A tryptophan near the end of the target chain lends its broad indole ring to this site on synaptotagmin-12. It shares the surface with methionines and with a positively charged patch of lysine and arginine. The binder is a nanobody of 121 residues, and both chains are numbered sequentially as shown, without an antibody numbering scheme.

Target: MFSLSYLPTAERLTVVVVKARNLKFPQDRESGDSFVKVYLLQHGKKVHKKRTSVKKRERSPIFNEAMIFSVPVHTLQTIQLRVTVAESTGESRTCPIGHVIVGTQASGKALSHWNQMLSSLRKPIAMWHPLRK

Starting nanobody: EVQLVESGGGLVQPGGSLRLSCAASGRTSSILEMGWFRQAPGKGRELVASILWSTGGTYYPDSVEGRFTISRDNAKRMVYLQMNSLRAEDTAVYYCAADTGLNREKEFLYWGQGTQVTVSS

All structures and changes in binding described here come from computation, and none has been measured. Each candidate carries a single nanobody mutation and is compared with the baseline, the best design up to that point.

The first candidate carries Leu52Val in CDR2, where the leucine packs against target Met1, Met127 and Trp128. The sequence containing Leu52Val is predicted to bind far more tightly, and it becomes the baseline. Valine only grazes target Met1, Ala126 and Trp128, so added contact does not explain the gain. Possibly leucine is too bulky here, and a shorter hydrophobic group lets the loop settle.

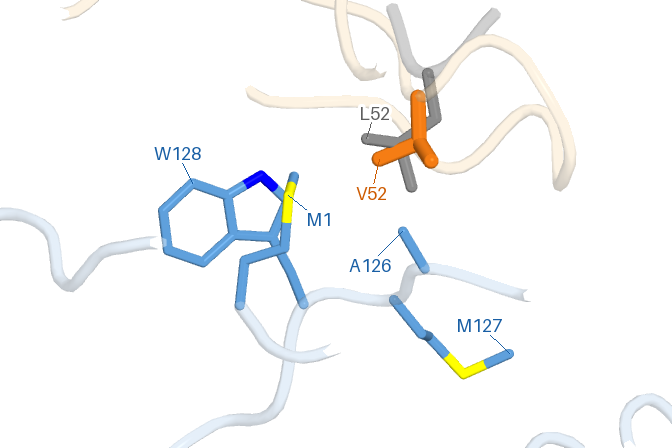
Leu52Val beside target Met1, Ala126, Met127 and Trp128, with the old side chain gray, the new one orange and target residues blue. Each close-up shows one of several predicted models, with close polar atoms joined by dashes; the text counts only contacts that most of the models share.

Thr55Arg lengthens a CDR2 residue that lightly touches target Gln116, Ile125, Ala126 and Met127. With Thr55Arg in place, the binder appears in the model to underperform the baseline, and threonine stays. Arginine packs against target Gln116 and hydrogen-bonds to it, but an exposed bond may not repay the cost of immobilizing such a flexible side chain.

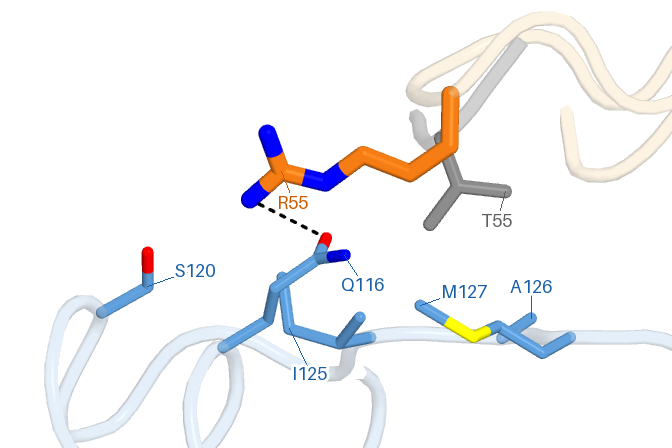
Thr55Arg with target Gln116, Ile125, Ala126 and Met127.

In CDR3, Phe108Glu replaces a ring that just brushes target Lys19 and Arg21. The variant is expected to bind far less tightly than the baseline and is set aside. No reliable complex emerges, although an acid might seem suited to these basic neighbours. The ring may matter chiefly as a support for its own loop.

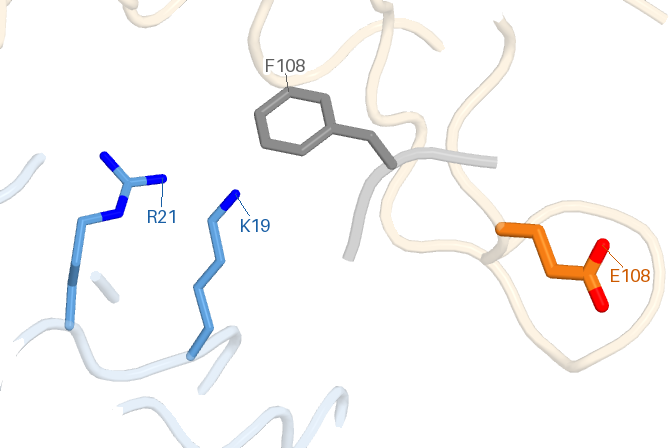
Phe108Glu, laid onto the baseline pose, near target Lys19 and Arg21.

Tyr59Val alters a CDR2 residue that lies against target Arg21 and hydrogen-bonds to target Asn22. Once it is in the sequence, predicted affinity is lower, so tyrosine remains. Valine barely reaches target Arg21 and Trp128, and nanobody Ser50 loses its hydrogen bond to that arginine. A flat ring probably gives the arginine a resting surface that a small branched group cannot supply.

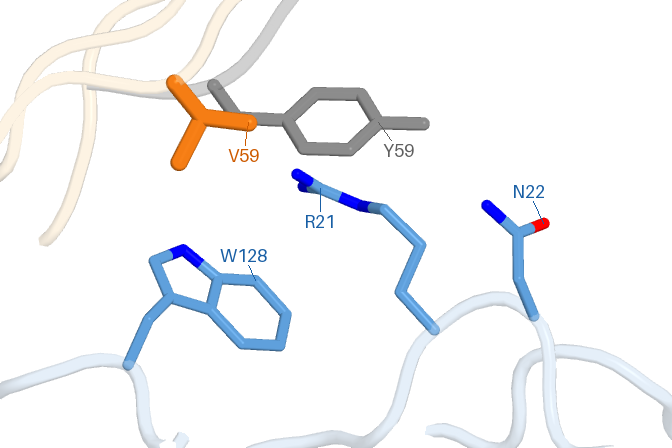
Tyr59Val with target Arg21, Asn22 and Trp128.

Asp99 in CDR3 forms a salt bridge with target Lys19, and the next candidate carries Asp99Tyr. Computed binding falls far below the baseline, and the mutation is dropped. The model cannot place this variant with confidence. Tyrosine removes the lysine's charge partner and adds considerable bulk, either of which could be responsible.

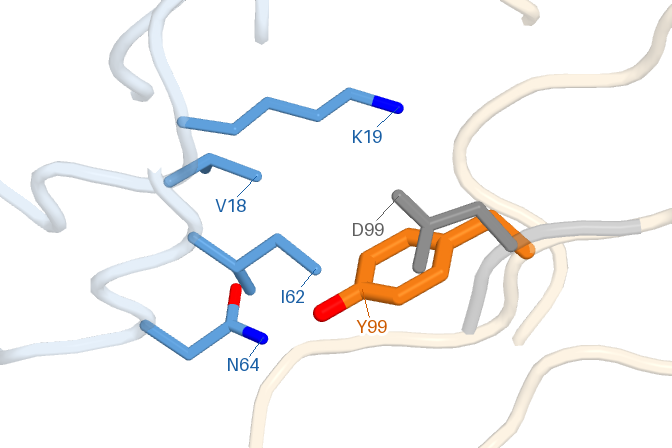
Asp99Tyr, laid onto the baseline pose, with target Val18, Lys19, Ile62 and Asn64.

Glu33Arg reverses a charge in CDR1. The glutamate forms salt bridges with target Lys19 and Arg21, hydrogen-bonds to Trp128 and packs against Met1. This mutation is predicted to weaken affinity greatly, and glutamate is kept. The variant has no dependable binding pose, most likely because a positive group now faces a positive patch that the acid helped to neutralize.

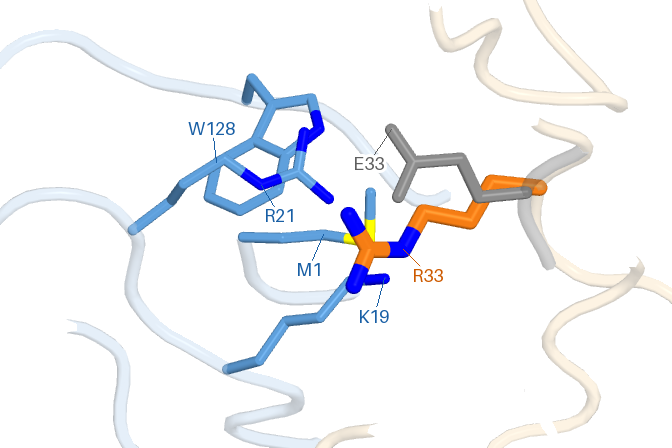
Glu33Arg, laid onto the baseline pose, with target Met1, Lys19, Arg21 and Trp128.

Arg104Asn shortens a CDR3 side chain that hydrogen-bonds to the backbone of target Phe63 and rests against Glu65. The sequence containing it binds with roughly unchanged tightness in the prediction, and the baseline stands. Asparagine finds a hydrogen bond to target Asn64 instead. One polar contact seems to substitute for another, which suggests that the positive charge is dispensable.

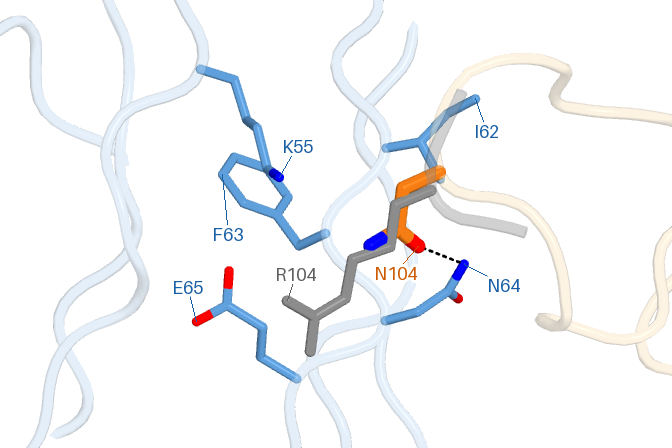
Arg104Asn with target Phe63, Asn64 and Glu65.

Thr55Val exchanges a hydroxyl for a methyl group at the CDR2 position that skims target Gln116, Ile125, Ala126 and Met127. With valine in place, the binder is modelled to fall short of the baseline, which is retained. Valine packs against target Met127, while nanobody Arg104 loses its bond to the backbone of target Phe63. Since both arginine and the similarly shaped valine fare worse, the position probably favors a side chain that is both small and polar.

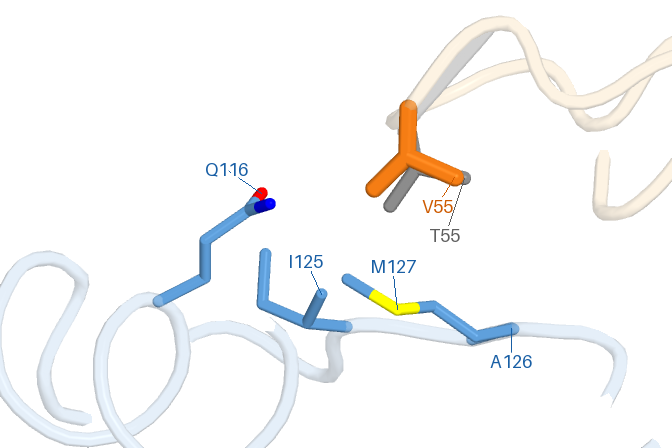
Thr55Val with target Gln116, Ile125, Ala126 and Met127.

Gly57Ser adds a side chain at a CDR2 position with no steady hold on the target. The variant should, by prediction, bind more tightly, and it becomes the baseline, with Val52 carried along. Serine packs against target Met127 and hydrogen-bonds to the backbone of Trp128, plausibly fastening the loop to that strand.

Other contacts shift as well. Nanobody Leu32 moves from target Val18 to Met1, nanobody Leu47 meets target Arg21, and nanobody Tyr59 meets target Trp128. Nanobody Glu33 stops packing on target Met1, and nanobody Asn103 gives up its backbone bond to target Asn64.

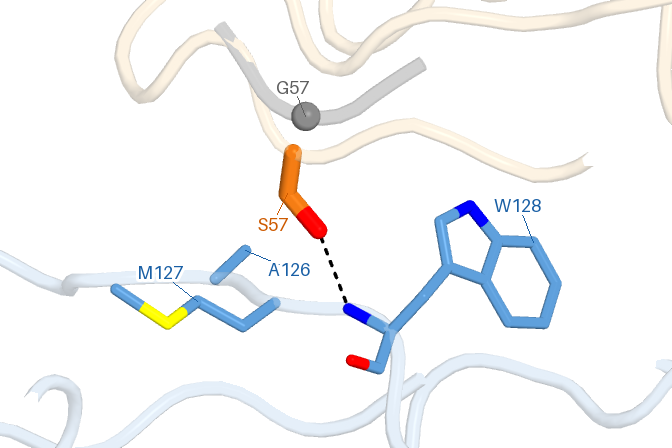
Gly57Ser with target Ala126, Met127 and Trp128.

Leu109Asp changes a CDR3 residue that makes no lasting contact with the target. Once aspartate is in the sequence, computed affinity is much lower, and leucine stays. Aspartate makes no lasting contact either, and the only difference noted is that nanobody Leu32 regains target Val18. The contacts do not explain the loss, though leucine may help to shape the loop.

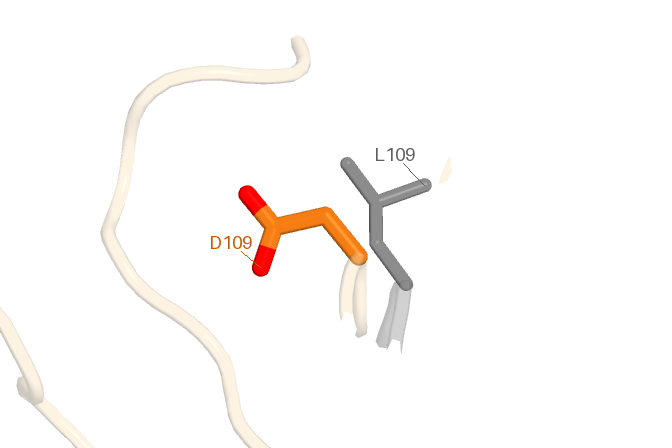
Leu109Asp, with no target residue close enough to be drawn.

Val52Thr puts a hydroxyl on the CDR2 side chain that now packs against target Met1. Predicted binding drops steeply against the baseline, so valine is kept. Threonine lies against target Ala126 instead. Nanobody Ser57 loses its hold on target Met127 and Trp128, and nanobody Leu32 leaves target Met1.

New contacts from nanobody Glu33, Asn103 and Glu107, to target Met1, Asn64 and Ile62 respectively, evidently do not compensate. Taken with the leucine result, this suggests a snug, oily space that suits valine's size and tolerates a hydroxyl poorly.

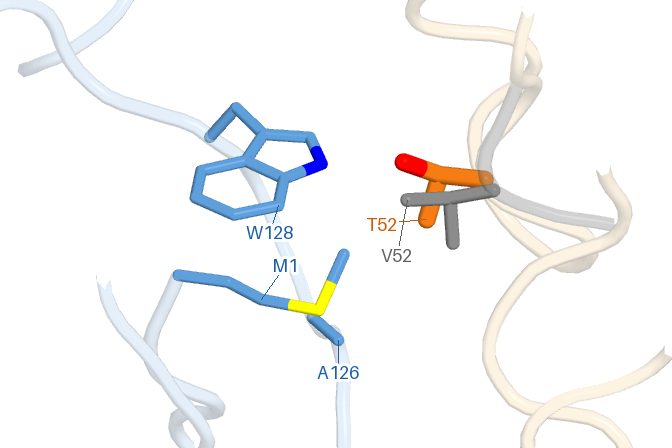
Val52Thr with target Met1, Ala126 and Trp128.

Tyr59Phe removes the hydroxyl from the CDR2 ring, which in the present baseline packs against target Arg21 and Trp128. The mutation is predicted to improve affinity and joins Val52 and Ser57 in a new baseline. Phenylalanine keeps those contacts and also packs against target Asn22, while nanobody Glu107 gains contact with target Ile62. Read alongside the valine variant, this points to the ring as the useful part, perhaps seated more comfortably without a hydroxyl to accommodate.

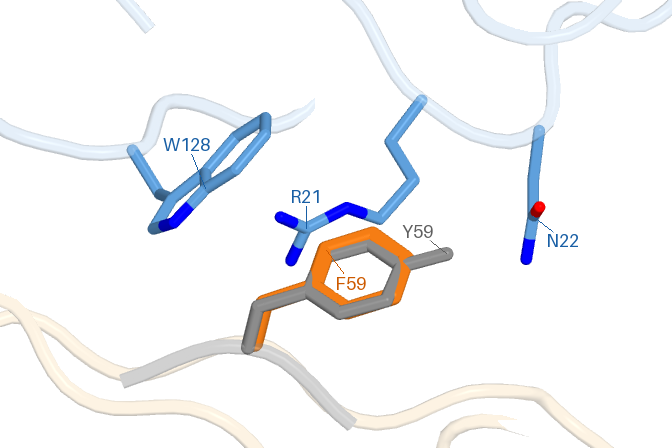
Tyr59Phe with target Arg21, Asn22 and Trp128.

Leu32His replaces a CDR1 side chain that packs against target Met1. The sequence containing histidine is expected to bind far more loosely and is not carried forward. Histidine only skims target Met1 and Ala126, and nanobody Glu33 stops packing against target Trp128. A flat, polar ring probably fits the methionine less well than leucine does.

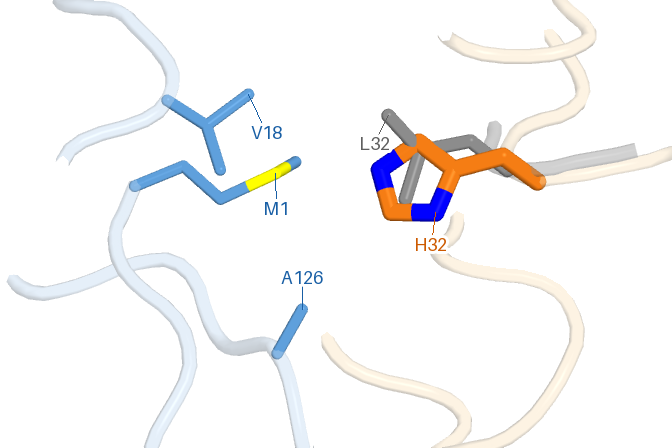
Leu32His with target Met1, Val18 and Ala126.

Phe108Leu keeps a hydrophobic residue at the CDR3 position whose ring now only grazes target Arg21. With leucine in place, the binder appears in the computation to trail the baseline by a wide margin, and phenylalanine stays. As with glutamate, no trustworthy pose results. Hydrophobicity alone seems insufficient, and the ring's size or shape may be what holds CDR3 in position.

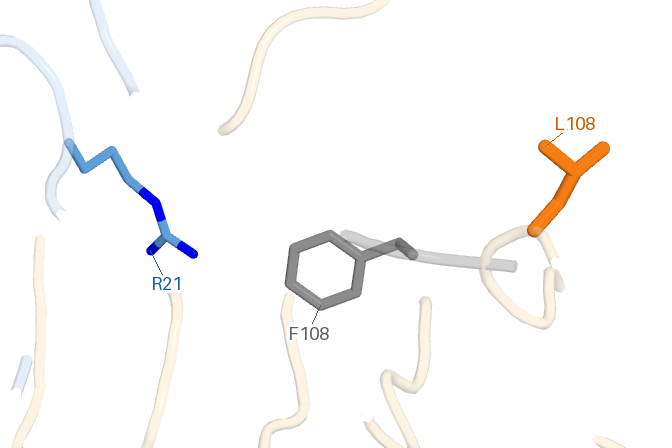
Phe108Leu, laid onto the baseline pose, near target Arg21.

Glu107Met changes the neighbouring CDR3 residue, which forms salt bridges with target Lys19 and Arg21 and packs against Lys19 and Ile62. The variant is predicted to bind much less tightly than the baseline and is discarded. Its position on the target is left uncertain. Methionine could offer similar packing but has no charge, so the missing carboxylate is the likely cause.

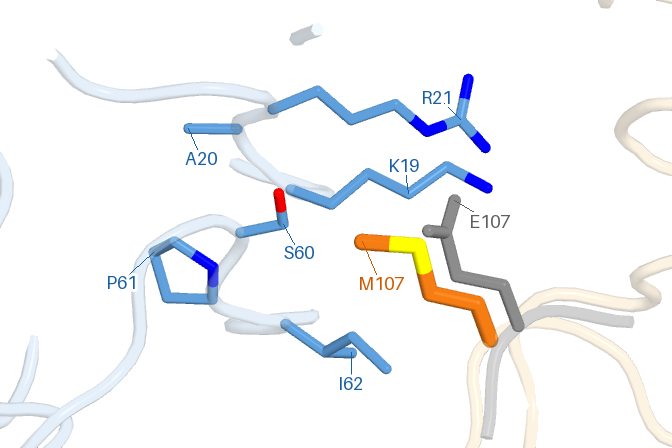
Glu107Met, laid onto the baseline pose, with target Lys19, Arg21 and Ile62.

Ser57Gly removes the CDR2 side chain at the position that rests on target Met127 and bonds to the backbone of Trp128. Once glycine is back in the sequence, modelled affinity is far lower, so serine remains. Glycine makes no steady contact, nanobody Leu32 loses target Met1, and nanobody Phe59 loses target Trp128. The reversal supports the inference that serine also steadies the packing of other residues.

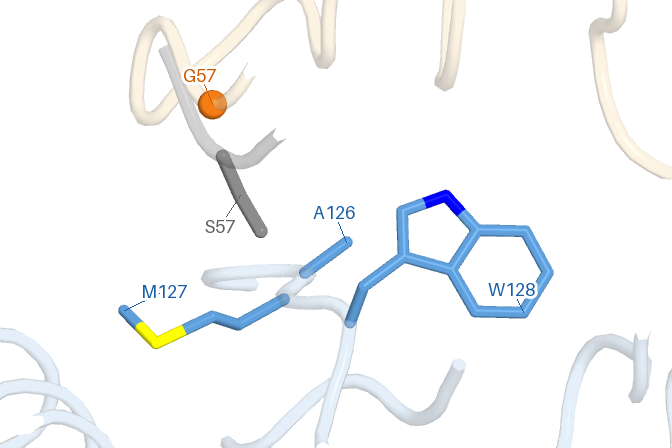
Ser57Gly with target Ala126, Met127 and Trp128.

Leu32Ile moves the branch point of the CDR1 side chain that lies against target Met1. Computed binding is down relative to the baseline, though less sharply than with histidine, and leucine is retained. Isoleucine scarcely touches the methionine. Both replacements loosen this contact, which suggests that leucine's shape matters as well as its hydrophobicity.

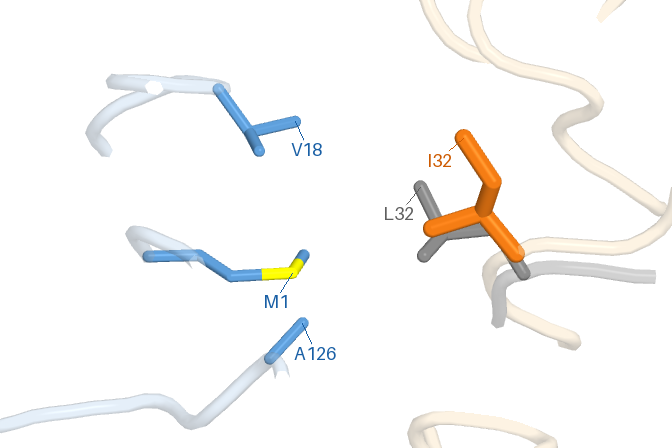
Leu32Ile with target Met1, Val18 and Ala126.

Ser57Leu puts a larger, nonpolar group in place of the CDR2 serine that contacts target Met127 and the backbone of Trp128. The mutation is predicted to weaken affinity severely, and the baseline is unchanged. The model finds no convincing arrangement for the complex. Leucine has no hydroxyl and may crowd the strand, whereas glycine offers too little, so a small hydrogen-bonding side chain seems the best fit.

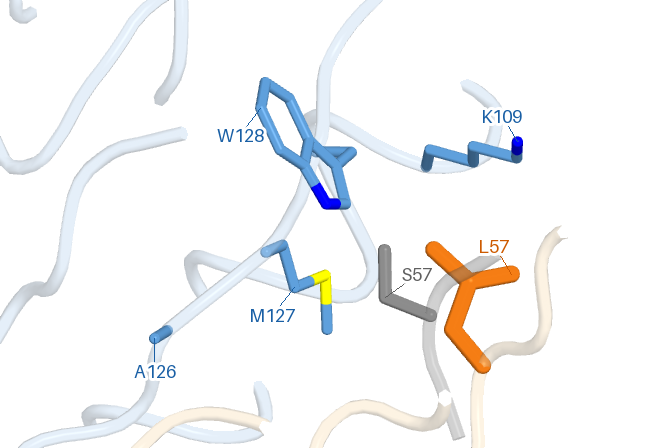
Ser57Leu, laid beside target Lys109, Ala126, Met127 and Trp128.

The best design overall combines Leu52Val, Gly57Ser and Tyr59Phe, all in CDR2. It is predicted to bind far better than the starting nanobody, and its interface is modelled with confidence.

Final nanobody: EVQLVESGGGLVQPGGSLRLSCAASGRTSSILEMGWFRQAPGKGRELVASIVWSTGSTFYPDSVEGRFTISRDNAKRMVYLQMNSLRAEDTAVYYCAADTGLNREKEFLYWGQGTQVTVSS

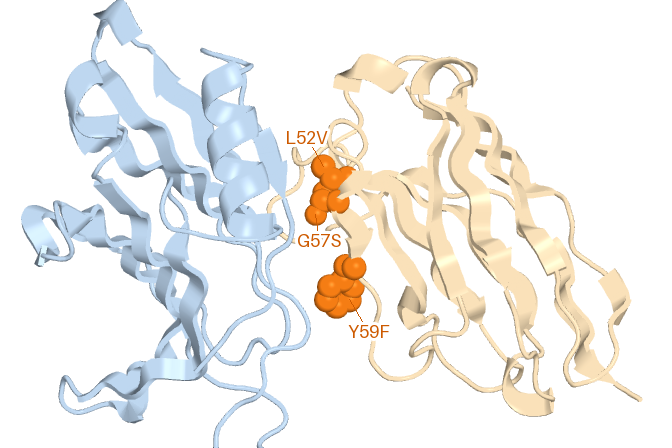
The whole final complex, with the target pale blue, the nanobody pale orange and the side chains that differ from the start as orange spheres.

The predictions favor a binder that answers the target's basic patch with acids. Nanobody Glu33 and Glu107 pair with target Lys19 and Arg21, and nanobody Asp99 adds a salt bridge to that lysine. From the framework, Asp62 pairs with target Lys24 and Leu47 packs against target Arg21, although neither position was varied.

Around target Met1 and the strand from Ala126 to Trp128, the predictions favor a close fit. The binder does best with leucine at 32 and valine at 52 against that methionine. Threonine at 55 and serine at 57 supply small polar groups, and in the final model both residues hydrogen-bond to the strand's backbone. Phenylalanine at 59 spans target Arg21, Asn22 and Trp128, while nanobody position 104 accepts either arginine or asparagine.

The changes to avoid, on these predictions, are removing or reversing the acids at the basic patch, putting polar groups at binder positions 32 or 52, enlarging 52, 55 or 57, stripping the hydroxyl from 55 or 57, and losing the ring at 59. Nanobody Phe108 and Leu109 are also best preserved, because every replacement tried is predicted to be very costly even though these residues have little or no contact with the target.